The target was Nucleotide modification associated domain-containing protein: MSEGHPEFLRILKEMSDLHKKKSADYGVADDIFLNIRQSSDWGVEPWVGAMVRAGDKVVRLKAAASGSELKNEGVEDSLMDLAAYAMIALALYREGKSKNAAN

The starting nanobody, numbered sequentially along its chain, was: DVQLVESGGGLVQAGGSLRLSCAASGFTFSLYSMYWGRQAPGKGREWVSGINSDGSITAYASSVKGRFTISRDNAKNTLYLQMNNLKPEDTALYYCARDSGRVWNDEEYWGQGTQVTVSS

In silico complex, binder last:
């Protein structure tokens, strides 16, 4: 079947809606990748910055799996952030490949 | 209240070494990536080195790779930067910073910095 898994597709919709809502909160001109792009001003590829943040979500999730209490950010939020950082890393990686090809 | 307090700066001759410390409080230090940045007089801020929450991933700007080593002690809530073979161009205000941790909420925290001056 070409429908896909219903919960997977629902999560994609939720992530899309969250992205749109947060973008509206920052205004039309805000770049939601801004904090990640600031890593390039510090001498690292932007996609590497996203991967460091993704790694921290894995550390946080490991702590939760071992029974630690997570304050301010629960398991679901951490999983959503992990997925989002992977998508951001891919977008930034592709952007960097385009710039390197133009050299 | 998130607080980051740098120390260990000073005047040193070229070729010398310094070790910077950053004492962290007000948050669960072991759950956050940290980094060192610097700002030389008349220049913009430069990212120097970063380390992920458990210390398993480190990264360095090309200008300092091989000379500087970032580390952390999560039991002591302290971030370190060991600076070896210092050069005059390393002269700057050095500050530590905590990454925001959330995709869409860009809350960065950084300290006041510690001055490093490298004489010829």
């Amino acid at each position: 079947m070409s429908e896909g898994h219903p919960e997977f597709l629902r999560i994609l919709k939720e992530m899309s809606d969250l992205h749109k809502k947060k973008s509206a909160d920052y205004g039309v001109a805000d770049d939601i990748f801004l904090n990640i792009r600031q890593s390039s001003d510090w001498g690292v590829e932007p996609w590497v910055g996203a991967m460091v943040r993704a790694g921290d979500k894995v550390v946080r999730l490991k702590a939760a799996a071992s029974g630690s209490e997570l304050k301010n950010e629960g398991v679901e939020d951490s999983l959503m952030d992990l997925a989002a950082y992977a998508m951001i890393a891919l977008a930034l990686y592709r952007e960097g490949k385009s710039k390197n090809a133009a050299n | 209240d998130v607080q980051l307090v740098e120390s260990g700066g000073g005047l040193v001759q070229a070729g010398g070494s310094l070790r910077l410390s950053c004492a962290a409080s007000g948050f669960t230090f072991s759950l956050y990536s940290m980094y060192w940045g610097r700002q030389a007089p008349g220049k913009g801020r430069e990212w120097v080195s970063g380390i992920n929450s458990d210390g398993s991933i480190t990264a360095y700007a090309s200008s300092v790779k091989g000379r500087f080593t970032i580390s952390r002690d999560n039991a002591k809530n302290t971030l370190y930067l060991q600076m070896n073979n210092l050069k005059p161009e390393d002269t700057a205000l050095y500050y530590c910073a905590r990454d925001s941790g959330r995709v869409w909420n860009d809350e960065e925290y950084w300290g006041q910095g510690t001055q490093v001056t490298v004489s010829s």

Every structure and effect on binding described here was computed, not measured in an experiment.

The first step was N52S in CDR2, where the asparagine only grazed the target's Val52 and Asp56. On this prediction, the replacement would make binding no different. The serine kept a faint contact with Asp56, while the binder's Trp104 traded target His19 and Ile32 for Met15. The asparagine had probably contributed little, and the starting design remained the current lead.

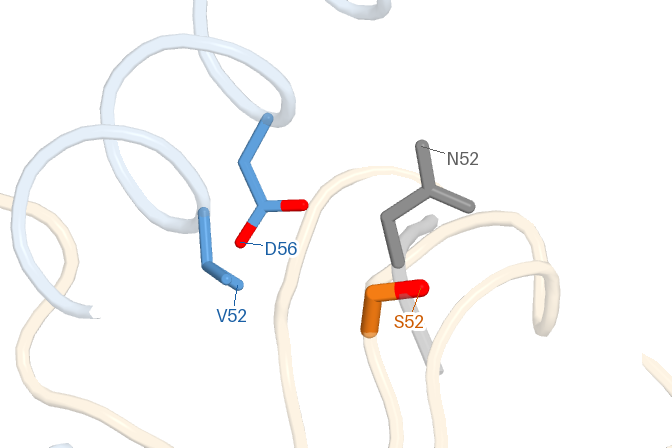
N52S beside target Val52 and Asp56, with the old side chain in gray, the new one in orange and target residues in blue. Dashes in these pictures mark polar contacts in a single prediction; the discussion ignores those that don't recur across predictions.

Next came L31F in CDR1, where the leucine lay against target Arg60. The predicted result was a better binder. Phenylalanine kept that contact and also reached the target's Val59, Ala63 and Leu70. Its broad ring likely covered a largely nonpolar patch that leucine could not span. L31F was carried forward.

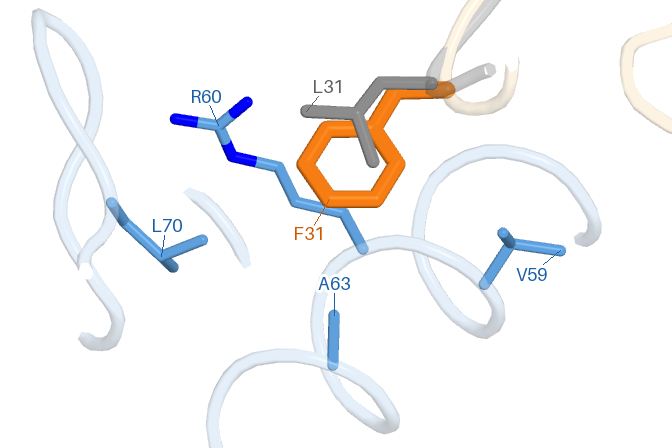
L31F with target Val59, Arg60, Ala63 and Leu70.

D106R changed a CDR3 aspartate that had no lasting contact with the target. Introduced into the current lead, it improved predicted binding. The arginine rested against target Tyr26, Leu34 and Asn35. Elsewhere, binder Trp104 gained a backbone hydrogen bond to Tyr26, and binder Phe31 lost target Val59. The benefit could have come from the added packing or from removing a negative charge near the target's Asp30 and Asp31. D106R was kept.

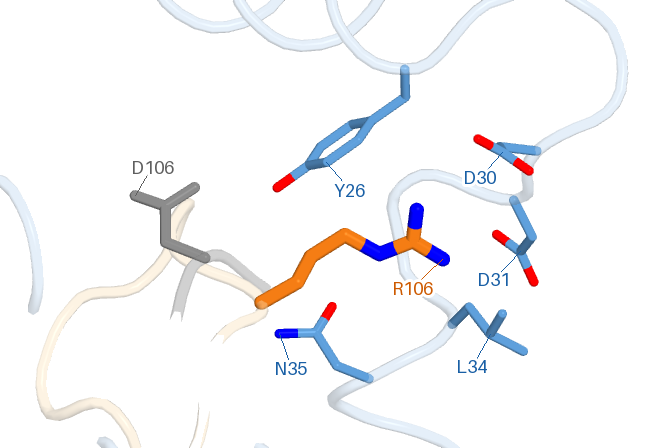
D106R near target Tyr26, Asp30, Asp31, Leu34 and Asn35, with the old binder laid onto the new pose.

W104Y replaced the CDR3 tryptophan that sat among target Leu18, His19, Lys22, Ile32 and Ile88 and made the backbone bond to Tyr26. By the calculation, binding would stay about the same. Tyrosine gave up Ile88 and the Tyr26 bond, but kept the other packing and hydrogen-bonded to His19, apparently an even trade. The current lead kept its tryptophan.

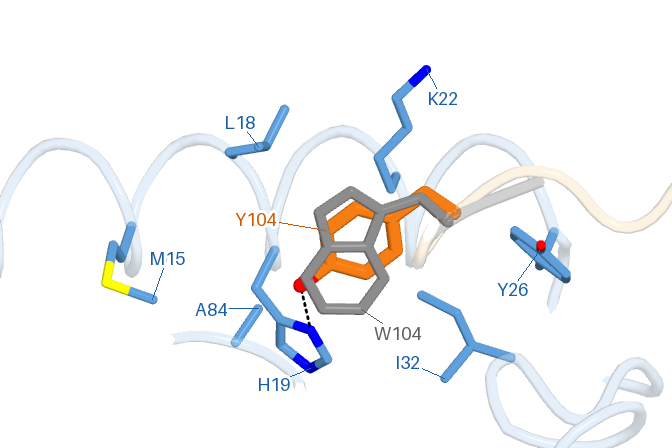
W104Y among target Leu18, His19, Lys22, Tyr26 and Ile32.

The next step, Y32N, altered a CDR1 tyrosine that merely brushed target Asp56 and Arg60. It gave a worse binder in the model. Asparagine brushed only Asp56, and other contacts shifted. Despite some gains, binder Tyr35 came off target Trp42, binder Trp104 came off target His19, and binder Val103 lost its backbone bond to target Asp81. The ring may have supported the binding loops while hardly touching the target itself.

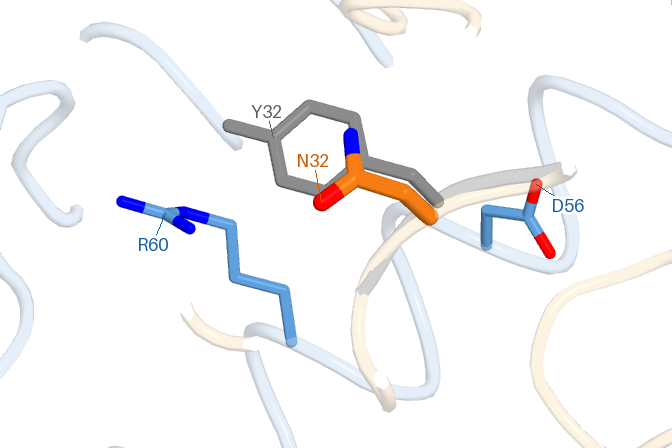
Y32N beside target Asp56 and Arg60.

A59V and R106W were tried together. Ala59 in CDR2 touched target Trp42, and binder Arg106 lay along target Tyr26, Leu34 and Asn35. In this binder, the pair impaired predicted binding. Valine still met Trp42, while tryptophan held Tyr26 and Asn35 but lost Leu34. Either bulkier residue might have fitted poorly, and the step could not separate them.

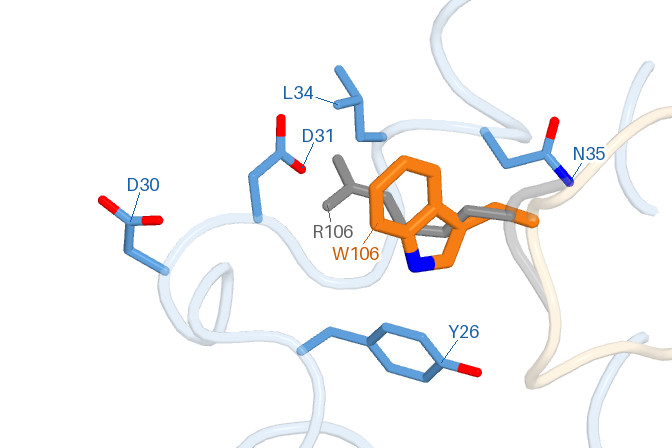
R106W near target Tyr26, Leu34 and Asn35.

R106S then shortened the same arginine, with its contacts to target Tyr26, Leu34 and Asn35. On this prediction, it would make little difference to binding. Serine touched only Asn35, so the arginine's wider packing seemed dispensable. That suggested the earlier gain owed more to losing aspartate than to acquiring arginine. Arg106 stayed in the current lead.

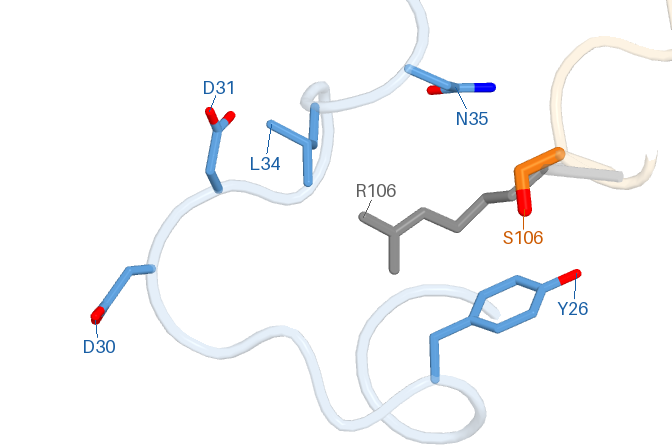
R106S near target Tyr26, Asp30, Asp31, Leu34 and Asn35.

I51E put an acid in CDR2, in place of an isoleucine that had only glancing contact with target Trp42. The computed outcome was essentially no change in binding. Glutamate was just as marginal, probably too peripheral for its charge to matter, and it was not adopted.

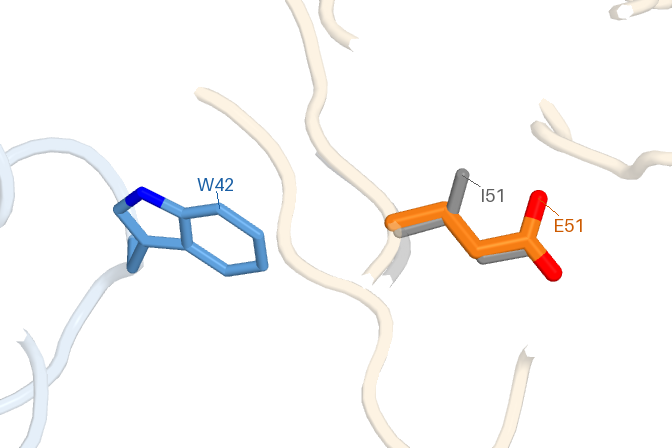
I51E beside target Trp42.

F31L restored leucine where the binder's phenylalanine covered target Arg60, Ala63 and Leu70. Introduced into the current lead, it weakened modelled binding. Leucine reached only Arg60, and the binder's Tyr35 and Trp104 lost target Trp42 and Ile88, respectively. This supported the idea that the ring's extra reach mattered.

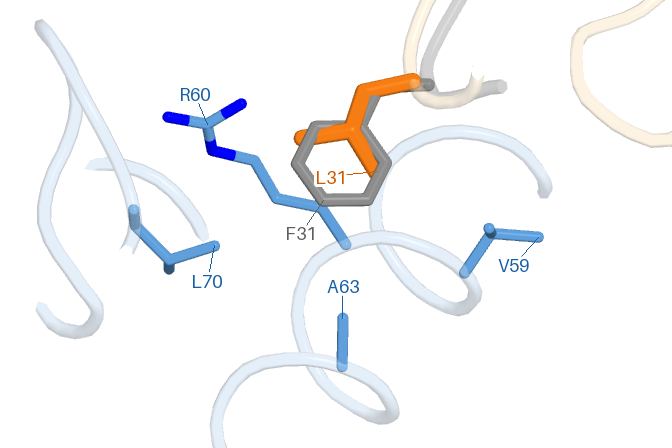
F31L with target Val59, Arg60, Ala63 and Leu70.

S33K replaced a CDR1 serine that held target Asp56 through both backbone and side-chain hydrogen bonds. According to the prediction, it would make binding far weaker. Those bonds vanished, the lysine ended up near the target's positively charged Arg53, and binder Ser53 no longer packed against Asp56. A lysine near an aspartate can look attractive on paper, but here lost bonds and charge repulsion probably dominated.

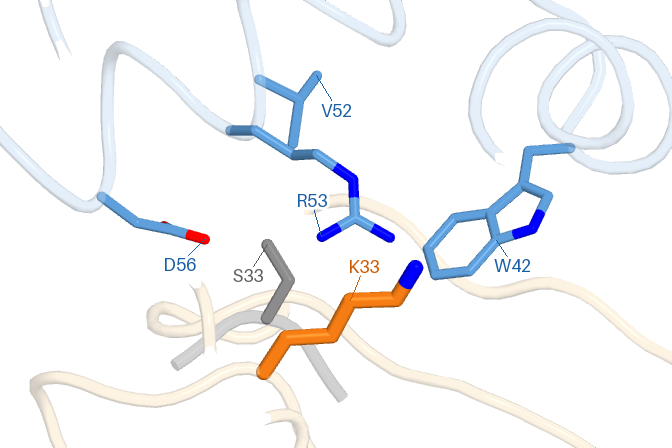
S33K among target Trp42, Val52, Arg53 and Asp56.

S53K made the same replacement in CDR2, where the serine nestled against target Asp56 and also bonded to it through backbone and side chain. The result was a far worse predicted binder. The complex could not be modelled reliably, so there were no new contacts to interpret. Plausibly, a long lysine could not fit where the small hydroxyl had.

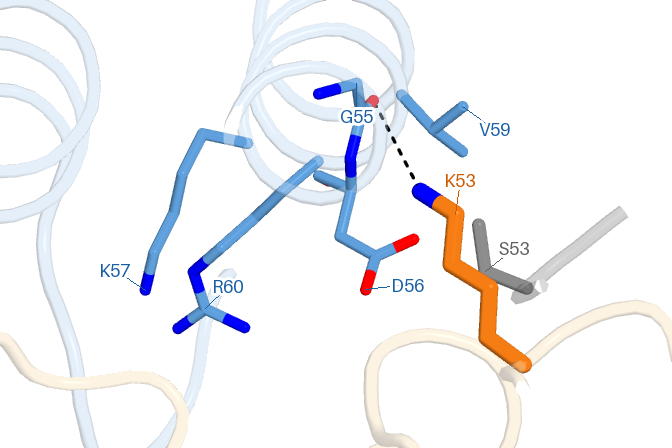
S53K with target Asp56, Lys57, Val59 and Arg60.

F31H and V103H came as a pair. Binder Phe31 covered target Arg60, Ala63 and Leu70, while Val103 in CDR3 sat against target Asp81, Ala84 and Tyr85, with backbone bonds to Asp81 and Tyr85. Together, the replacements severely impaired computed binding. His31 packed and hydrogen-bonded with Arg60 alone. His103 bonded to Asp81 and reached target Ile88, but lost the backbone bond to Asp81. Polar rings may have suited these partly nonpolar sites poorly, though neither replacement was tested alone.

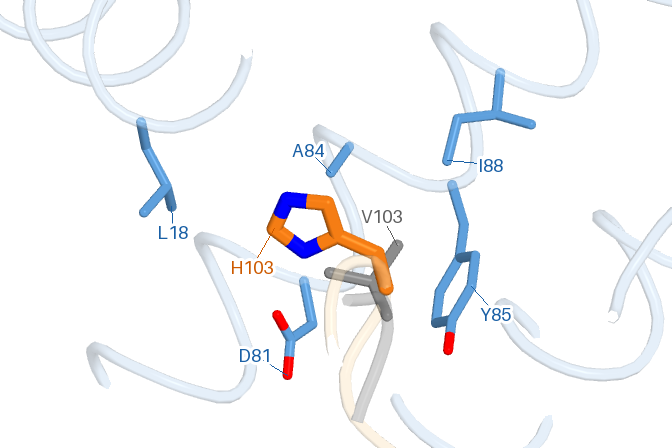
V103H among target Asp81, Ala84, Tyr85 and Ile88.

I51Y returned to the binder isoleucine that skimmed target Trp42. On this prediction, binding would be about as strong as before. The ring made no more contact than isoleucine had. With glutamate and tyrosine both tolerated, the position seemed to have little say in the interface, and Ile51 stayed.

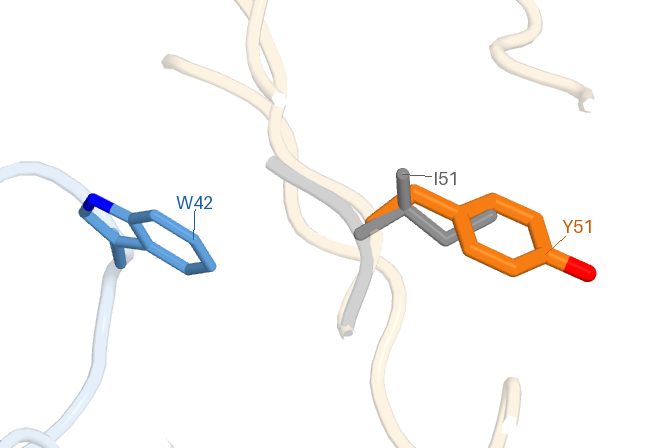
I51Y beside target Trp42.

S30V and S33N were combined in CDR1, where Ser30 grazed target Val59 and Ser33 hydrogen-bonded to target Asp56. The model returned a much worse binder. Valine still only grazed Val59. Asparagine kept a hydrogen bond to Asp56 but lost the backbone one, and binder Ser53 lost its packing there. Disruption around Asp56 was a plausible cause, although a contribution from S30V could not be excluded.

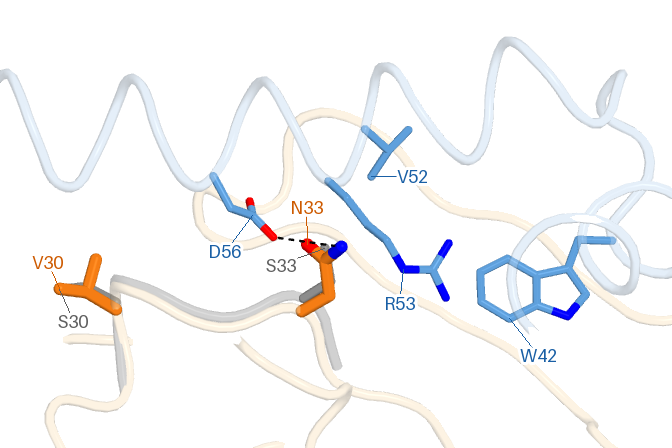
S33N and S30V, with target Trp42, Val52, Arg53 and Asp56.

W104E put glutamate in place of the binder tryptophan that contacted target Leu18, His19, Lys22, Tyr26, Ile32 and Ile88. Introduced into the current lead, it reduced predicted binding. Glutamate packed only against Lys22, made a backbone bond to it, and sat close to the target's like-charged Asp81. Since tyrosine had been tolerated, the pocket probably favored an aromatic ring over a smaller, charged group.

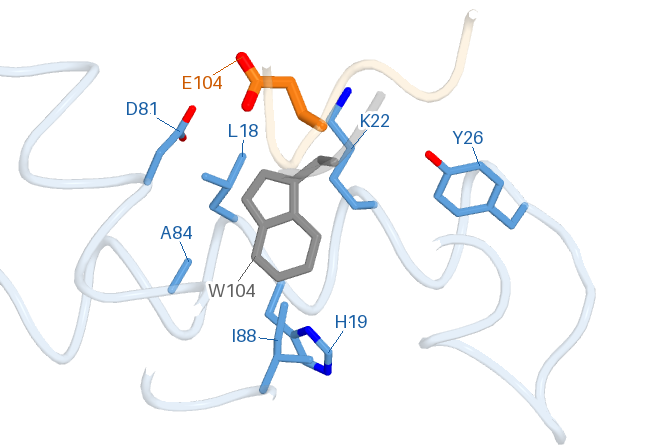
W104E among target Leu18, His19, Lys22 and Asp81.

The next step joined S33T with G101H. Binder Ser33 bonded to target Asp56, and Gly101 in CDR3 made a backbone bond to target Lys57. By the calculation, the pair would make binding weaker. Yet both positions kept their bonds, threonine added target Trp42, and histidine added target Asp56 and Tyr85. Binder Val103 did lose its backbone bond to target Asp81, but the contacts did not clearly explain the result or single out either replacement.

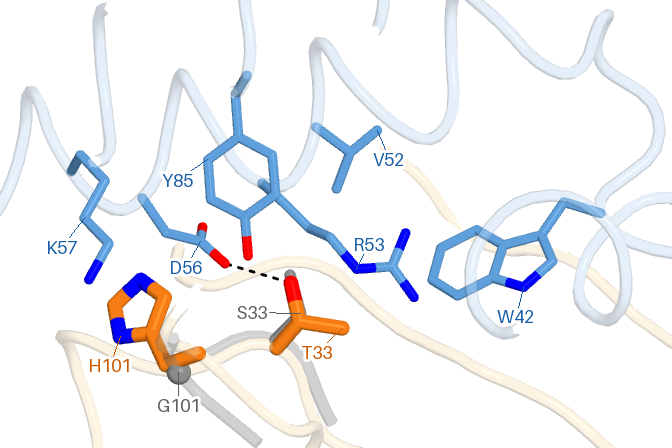
G101H and S33T with target Trp42, Asp56, Lys57 and Tyr85.

S33G removed the side chain of that same serine, the partner of target Asp56. The prediction was a worse binder. Glycine lost both kinds of hydrogen bond and hardly met Asp56, while binder Arg106 came near the like-charged target Arg53. Small size alone was apparently not enough, and the hydroxyl likely mattered too.

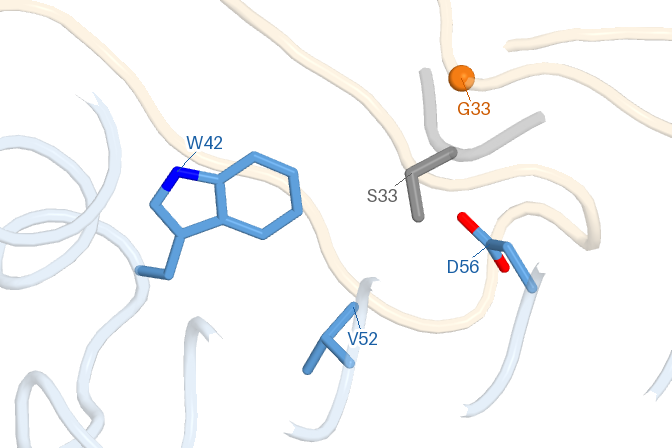
S33G near target Trp42, Val52 and Asp56.

G50L was then paired with W104Y. Gly50 in CDR2 scarcely reached target Trp42, while binder Trp104 occupied the pocket of target Leu18, His19, Lys22, Ile32 and Ile88. In this binder, the pair improved predicted binding. Leucine settled against Trp42 and tyrosine again hydrogen-bonded to His19, though binder Trp47 lost target Asp41. Because W104Y alone had been neutral in the same background, the gain probably came from leucine filling space beside Trp42. Both replacements joined the current lead.

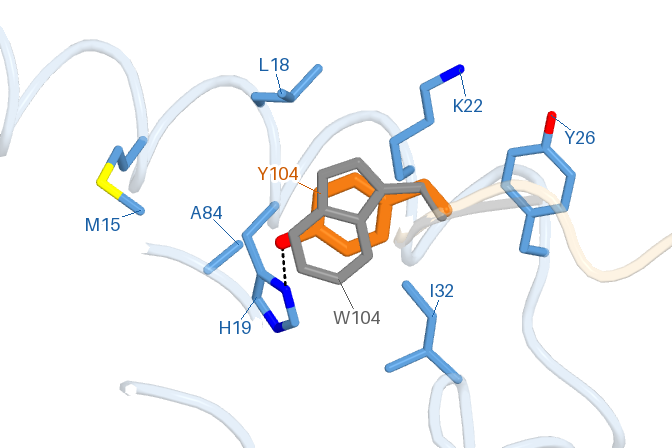
W104Y with target Leu18, His19, Lys22, Tyr26 and Ile32.

F31L was tried in this new background, where the phenylalanine still covered target Arg60, Ala63 and Leu70. On this prediction, it would weaken binding. Leucine again kept only Arg60, and binder Val103 lost its backbone bond to target Asp81. The ring's wider coverage still seemed to count, so Phe31 stayed.

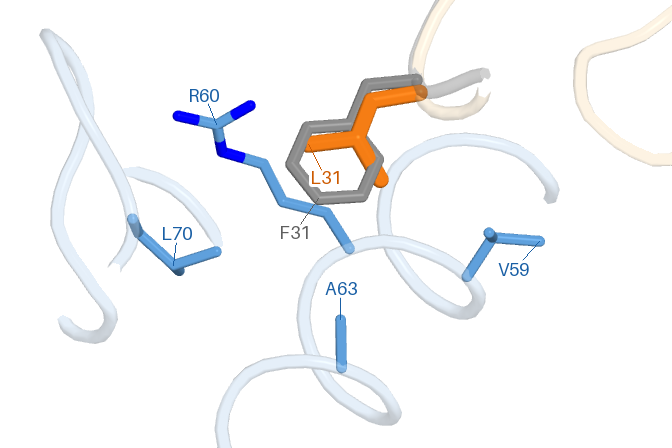
F31L beside target Val59, Arg60, Ala63 and Leu70.

The best design overall carried L31F, G50L, W104Y and D106R. It was predicted to bind far better than the start, with moderate confidence in its modelled interface. Its sequence was: DVQLVESGGGLVQAGGSLRLSCAASGFTFSFYSMYWGRQAPGKGREWVSLINSDGSITAYASSVKGRFTISRDNAKNTLYLQMNNLKPEDTALYYCARDSGRVYNREEYWGQGTQVTVSS

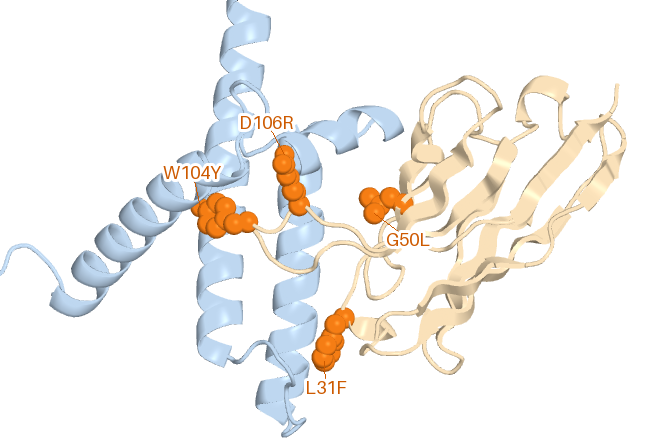
The whole final complex, with the target in pale blue, the binder in pale orange and side chains that differ from the start as orange spheres.

For this target, the predictions favored small hydrogen-bonding residues around its Asp56, with larger packing groups on the surrounding patches. Serines at binder positions 33 and 53 supplied those bonds. Position 31 did best with phenylalanine spanning target Arg60, Ala63 and Leu70, and position 104 with tryptophan or tyrosine against target Leu18, His19, Lys22 and Ile32. Leucine at position 50 appeared to help by joining binder Tyr35 and Trp47 around target Trp42. In CDR3, the best design also retained Val103 against target Ala84 and Tyr85, along with salt bridges from Asp99 to target Arg53 and from Arg102 to target Asp81, though none of these was tested on its own.

The predictions argued against lysine at binder position 33 or 53, glycine at 33, an acid at 104 or 106, and trading Tyr32 for asparagine. Histidines at 31, 101 and 103 fared poorly too, but were tried only in pairs of replacements. Position 106 accepted arginine or serine, and the replacements tried at 51 and 52 made little difference to predicted binding.